Interviewer: The binder covers a patch of helix and loop on a stalked cell differentiation-controlling protein from Gammaproteobacteria.

The target sequence: MARILIVDDSPTEMSKMAKMLEKSGHEVLQATNGADGVALARQEKPDAVLMDIVMPGLNGFQATRQLMKDPETSAIPVIVVTTKDQETDRVWAKRQGAVDYITKPVDEVLLFQTLKKALATKPASPRQPDA

The starting 83-residue minibinder: SKRSLRRIRKLIIYLRYFFKYYMPELAEEEYEPPEVTEEEYEEAVKEFSKEEIEKIIDRLADAEDYKSFIKAAIEIIEEYIEQ

The predicted pose of the binder on its target:
Amino acid sequence: MARILIVDDSPTEMSKMAKMLEKSGHEVLQATNGADGVALARQEKPDAVLMDIVMPGLNGFQATRQLMKDPETSAIPVIVVTTKDQETDRVWAKRQGAVDYITKPVDEVLLFQTLKKALATKPASPRQPDA
Amino acid sequence: SKRSLRRIRKLIIYLRYFFKYYMPELAEEEYEPPEVTEEEYEEAVKEFSKEEIEKIIDRLADAEDYKSFIKAAIEIIEEYIEQ
Repeated sequence: MARILIVDDSPTEMSKMAKMLEKSGHEVLQATNGADGVALARQEKPDAVLMDIVMPGLNGFQATRQLMKDPETSAIPVIVVTTKDQETDRVWAKRQGAVDYITKPVDEVLLFQTLKKALATKPASPRQPDA
Repeated sequence: SKRSLRRIRKLIIYLRYFFKYYMPELAEEEYEPPEVTEEEYEEAVKEFSKEEIEKIIDRLADAEDYKSFIKAAIEIIEEYIEQ
């Protein structure tokens, strides 16, 4: 069981991904825009983030970069899940720090394979060591 | 050559779209959206290999403001002109 943050402004995509994850025993956190996603990741320290790119305001590339630049969230693996499927999108996502990239429509098998890989290769979500 | 000019025009299309879509936080108040459509961008991208795209992105990724981005973009364009 892991705590997974979904950042996506589409209610339909949010619902689909949340149901897939909950059926597998994961706890789901939801944010509907990039700024809220970054704030929630800082507050809740999820084990992984599923980040959409196309969102108004702070887009998913910008949100991923913010998470990766903050030491409190930089260890959290970010998987981009989006409709964008160009080579530049994939390269740019990796440069922002994403560990993987999934195109919509989301294939459930691929989602879980990707998530399992991301959760296994990160250091255990670092709890803040006691000062 | 005419082929070189086409590549330069495609590079400029790519860089304009890249700035708007991938690094919009660097825009200053006077910035206007480019007139580059997604279709024009997709055609421009085909002119460049994956390795070329990666090098271009590496050059642009460290830009911290509009001036840094434009400087990097001009340097890239100049290198392609000299080929």

What is that surface like?

Designer: The target's helices present nonpolar F61, V91 and W92 beside polar or charged E87, T88, D89 and R95, with K84 and Q86 on a loop. Every structure and outcome here comes from calculation, not experiment. Each round alters the template, our best design so far.

Interviewer: The first change to the binder is E to K at position 42, in helix 2. What happens?

Designer: Computed binding holds about level, so the template stays. E42 hydrogen-bonds to the target's Q86, while lysine only grazes it, suggesting that bond is dispensable.

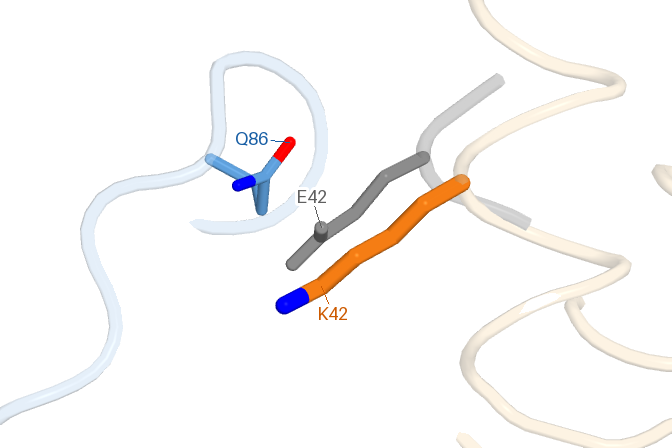
E to K at position 42 near target Q86, with the old side chain gray, the new one orange and target residues blue. Each close-up shows one of several predicted models, with close polar atoms joined by dashes; the discussion ignores those that don't recur across predictions.

Interviewer: What about F to Y at position 18, E to S at 25 and I to D at 57?

Designer: Computed binding goes down, with no reliable placement of the binder. In the template, F18 and I57 both rest against the target's T88 and W92, and E25 pairs with its R65. Burying aspartate is probably costly, but the changes can't be separated.

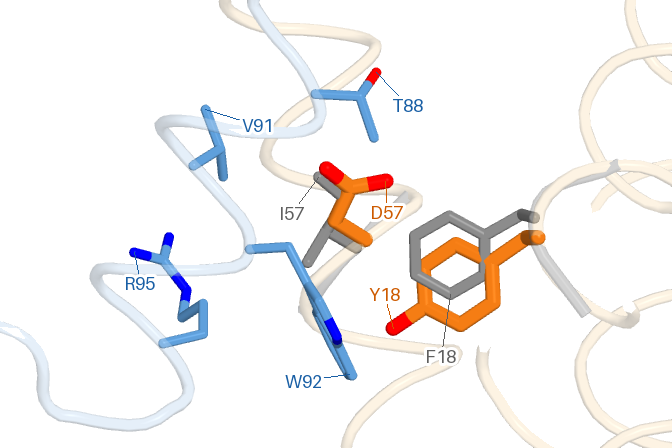
I to D at position 57 and F to Y at 18, overlaid on the earlier pose, with target T88, V91, W92 and R95.

Interviewer: And Y to F at position 41, in helix 2?

Designer: The calculation favors it, and it becomes the template. The tyrosine's hydrogen bond to target T88 gives way to ring packing against Q86 and T88. This spot seems to suit a nonpolar ring better than a hydroxyl.

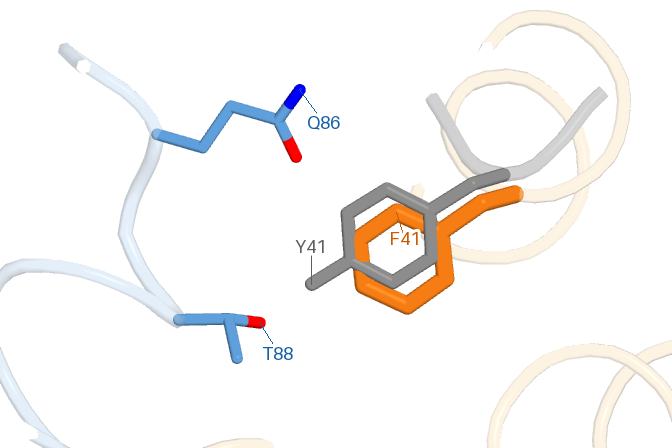
Y to F at position 41, with target Q86 and T88.

Interviewer: Next come Y to R at position 22, K to E at 50 and I to M at 57.

Designer: They are strongly disfavored by the calculation, and no dependable pose emerges. Y22 normally nestles among the target's F61, T88, D89 and W92, hydrogen-bonding to D89. Losing that ring could hurt, as could putting an acid at 50 beside target E87 or reshaping the nonpolar contact at 57.

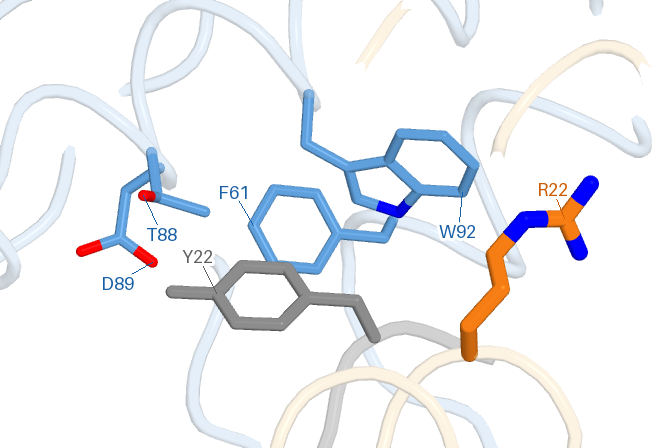
Y to R at position 22, overlaid on the earlier pose, with target F61, T88, D89 and W92.

Interviewer: How about Y to F at position 21 with V to E at 45?

Designer: Computed binding goes up, and both carry forward. Y21 hardly reaches target N59, whereas F21 lies against K84. V45 has no lasting contact, but E45 hydrogen-bonds to Q86 and to T88's side chain and backbone, as suits a carboxylate facing donors. Binder I53 also meets target E87 and binder D62 pairs with R95, while E42 loses its hydrogen bond. Neither change can claim the gain alone.

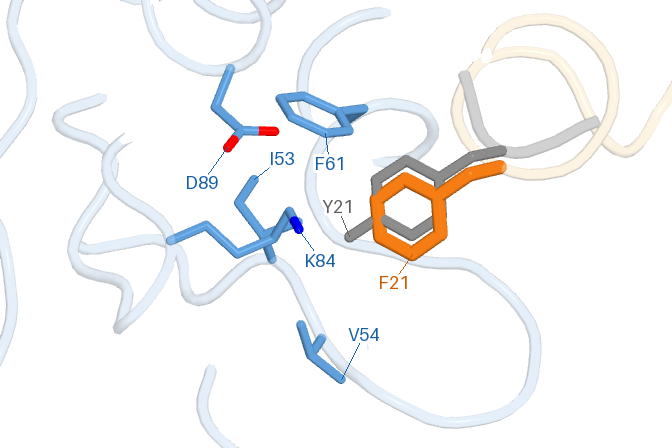
Y to F at position 21, with target residues including F61, K84 and D89.

Interviewer: Then Y to G at position 22, E to I at 42 and K to D at 50?

Designer: Computed binding falls sharply, leaving the pose uncertain. Glycine removes the ring that meets the target's F61 and W92, and aspartate replaces a lysine now salt-bridged to E87. Either could matter, and I42 is not tested separately.

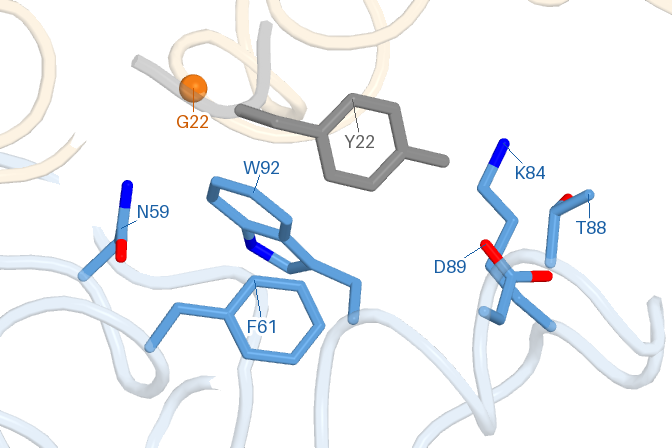
Y to G at position 22, with target residues including F61, T88, D89 and W92.

Interviewer: What does A to F at position 61, in helix 3, do?

Designer: The calculation heavily disfavors it and finds no convincing pose. The binder's A61 sits against the target's W92 and R95, probably with too little room for a ring.

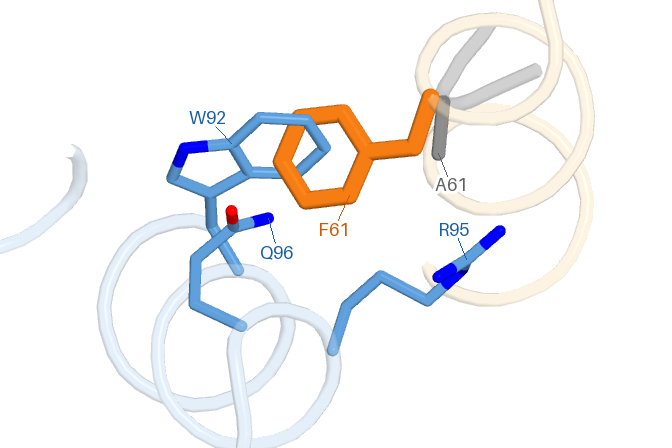
A to F at position 61, overlaid on the earlier pose, with target W92, R95 and Q96.

Interviewer: And Y to F at position 22, in helix 1?

Designer: Down goes computed binding, by a large margin. Without the hydroxyl, the hydrogen bond to target D89 disappears, and the ring keeps only W92 of its former partners. Neighbors rearrange, with binder Y17 taking up D89 and F21 leaving K84 for W92. I infer that the hydroxyl helps hold this helix in position.

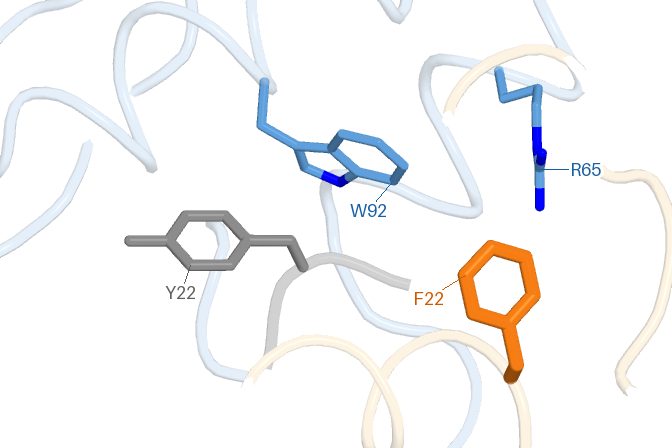
Y to F at position 22, with the old binder overlaid on the new pose, near target R65 and W92.

Interviewer: Now Y to E at position 31, E to K at 42 and I to K at 81.

Designer: This set is favored by the calculation and becomes the template. Positions 31 and 81 have no stable target contact before or after, and 42 leans on Q86 either way. Binder E45 gains a hydrogen bond to the backbone of target E87. K42 alone made little difference on an earlier template, and the contacts don't reveal which change helps.

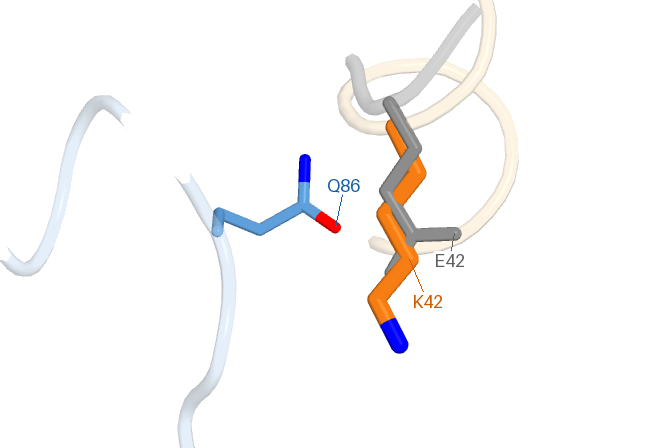
E to K at position 42, with target Q86.

Interviewer: What of L to A at position 5, K to S at 10 and Y to F at 14?

Designer: Computed binding drops. Positions 5 and 10 make no regular contact with the target. F14 still touches target T88 but lacks the tyrosine's hydrogen bond, and E45 loses its bond to the E87 backbone. The missing hydroxyl is a plausible cause, though not an isolated one.

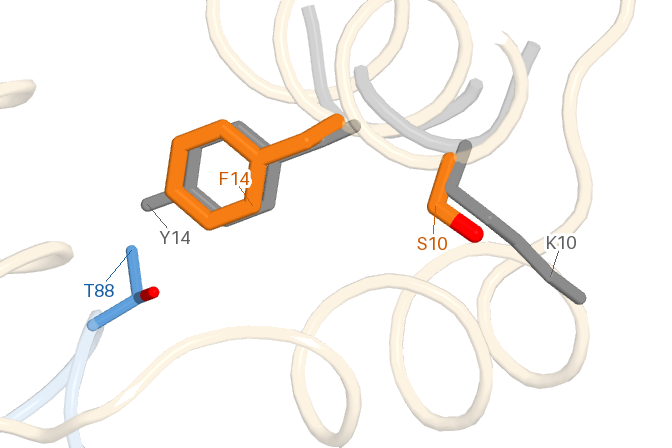
Y to F at position 14 and K to S at 10, with target T88.

Interviewer: R to K at position 7, with I to V at 76?

Designer: There is little movement in computed binding, and the template stands. Both are conservative swaps at positions that don't steadily engage the target.

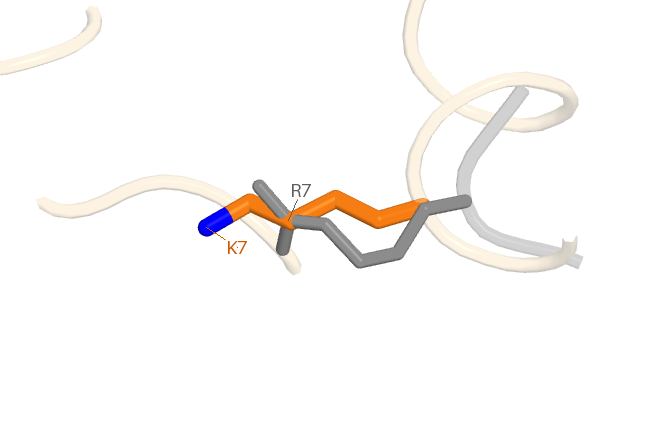
R to K at position 7, with no target residue close enough to draw.

Interviewer: How does P to K at position 24 fare?

Designer: It is strongly disfavored by the calculation, with no trustworthy pose. P24 only brushes target Q62, so contacts don't explain this. Proline's rigidity may shape the loop just after Y22.

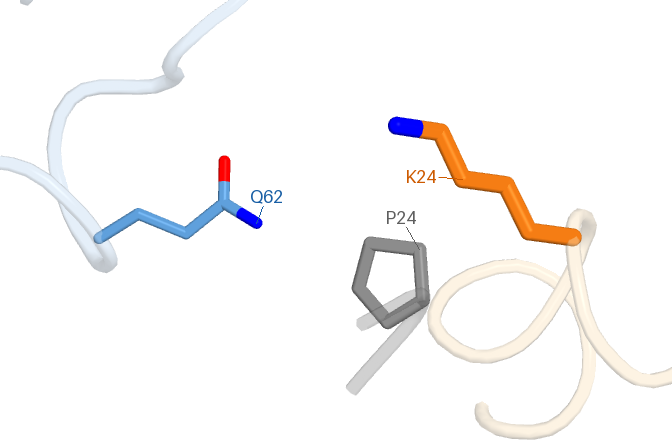
P to K at position 24, overlaid on the earlier pose, with target Q62.

Interviewer: And K to P at position 42?

Designer: Computed binding goes down. Packing on target Q86 dwindles to a light touch, binder E38 loses its salt bridge to K84, and E45 loses its hydrogen bond to Q86. Proline lacks a backbone NH and probably distorts helix 2.

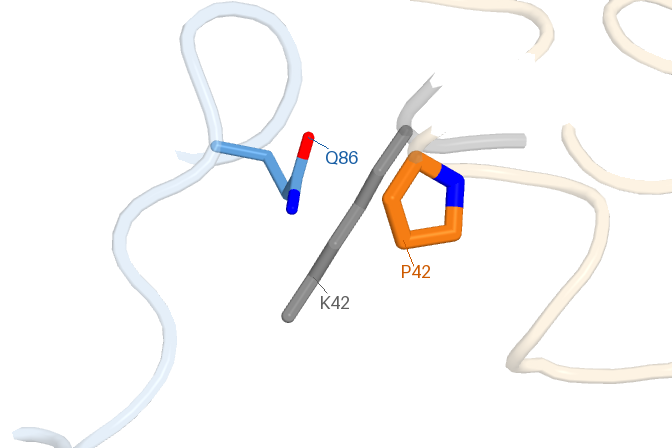
K to P at position 42, with target Q86.

Interviewer: Take F to Y at position 21, P to L at 24 and D to Y at 62.

Designer: A steep fall in computed binding follows, and the binder has no clear placement. The changes alter the ring lying on target K84, remove the loop proline and take away an acid paired with R95. Their shares are unknown.

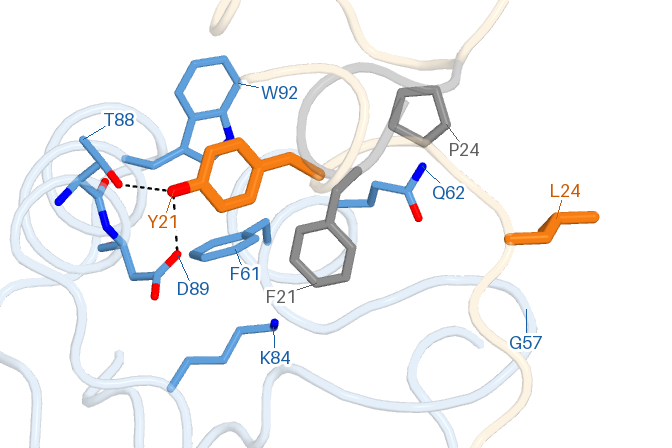
F to Y at position 21 and P to L at 24, with target residues including F61, Q62, K84 and W92.

Interviewer: What about Y to K at position 14, F to Y at 41 and K to A at 42?

Designer: The calculation disfavors them strongly, giving no reliable pose. In the template, Y14 and F41 both press on target T88, and K42 on Q86. Disturbing them together may loosen the fit around that threonine.

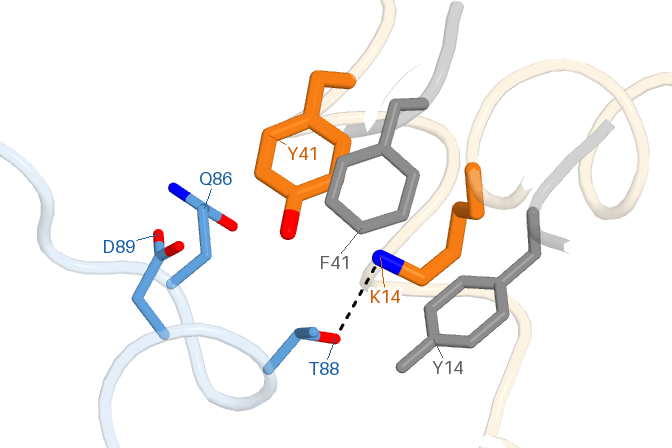
F to Y at position 41 and Y to K at 14, with target Q86, T88 and D89.

Interviewer: I to P at position 53, in helix 3?

Designer: Computed binding plunges. The isoleucine's contact with target E87 vanishes and the pose shifts, with binder K50 also leaving E87 and E45 losing its bond to Q86. A disrupted helix is the likely reason.

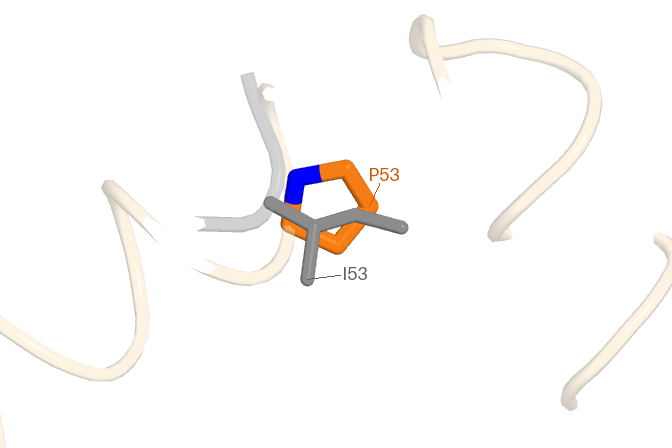
I to P at position 53, with the old binder overlaid on the new pose and no target residue close enough to draw.

Interviewer: Y to A at position 22, together with E to S at 25?

Designer: That pair sends computed binding far down. A22 retains only target W92 and none of the tyrosine's hydrogen bonds, while binder F21 picks up F61 and N59. Position 25 just skims Q62 either way, so the lost tyrosine is the likelier cause.

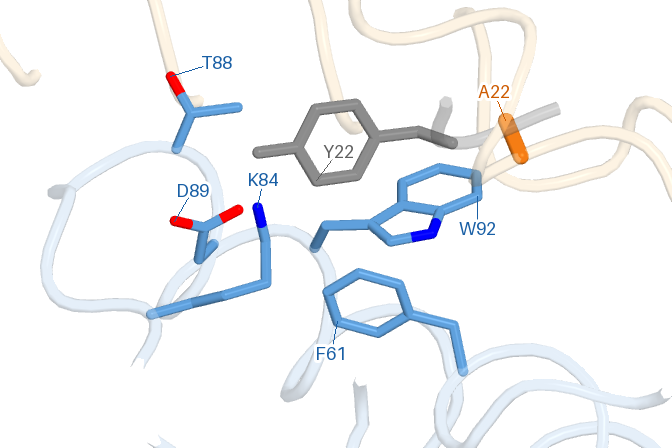
Y to A at position 22, with target F61, K84, T88, D89 and W92.

Interviewer: And F to D at position 41, E to Y at 45 and D to Q at 62?

Designer: They are heavily disfavored by the calculation, and the pose is unresolved. They remove the ring on target T88, the carboxylate bonded to Q86 through T88, and a charge paired with R95. Any of these could contribute.

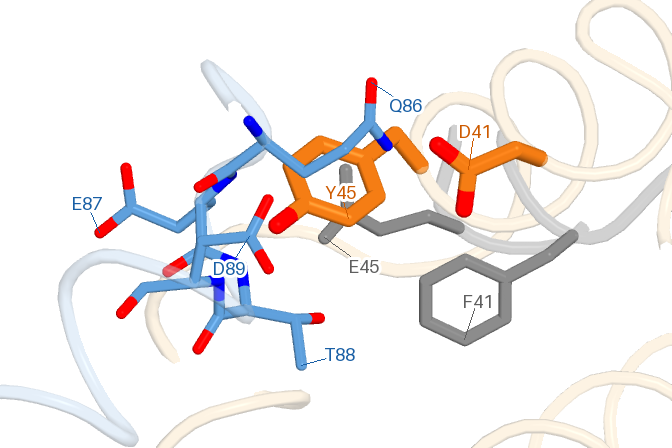
E to Y at position 45 and F to D at 41, overlaid on the earlier pose, with target Q86, E87, T88 and D89.

Interviewer: Which design comes out best overall?

Designer: The one carrying F21, E31, F41, K42, E45 and K81. Its computed binding is far above the start's, and its interface is confidently predicted.

Its sequence: SKRSLRRIRKLIIYLRYFFKFYMPELAEEEEEPPEVTEEEFKEAEKEFSKEEIEKIIDRLADAEDYKSFIKAAIEIIEEYKEQ

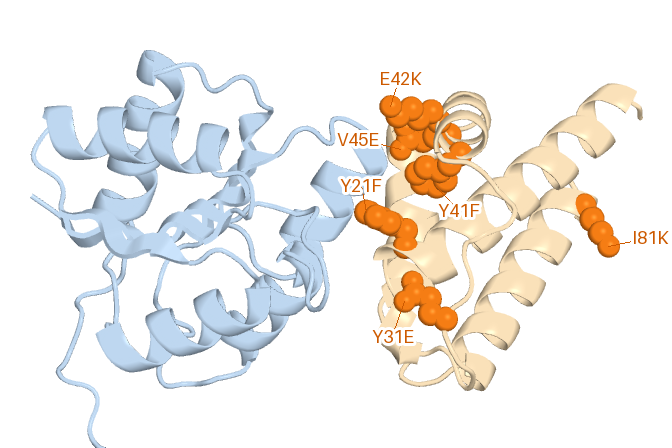
The final complex, with the target pale blue, the binder pale orange and side chains that differ from the start as orange spheres.

Interviewer: So what does this target want from a binder?

Designer: The predictions favor a close fit around its T88 and W92. That means tyrosine at binder position 22, with its hydroxyl reaching D89, phenylalanine at 41 and a small residue at 61. The best design also has nonpolar F18, I53 and I57, with Y14 bonded to T88, F21 on K84 and E45 bonded along Q86 to T88, though support for these comes mostly from combined changes. Around the edge, binder acids at 38, 58 and 62 meet the target's K84 and R95, and K50 lies beside its E87.

The predictions favor keeping proline at 24, and avoiding proline at helical positions 42 and 53, bulk at 61 and any of the tested replacements for Y22.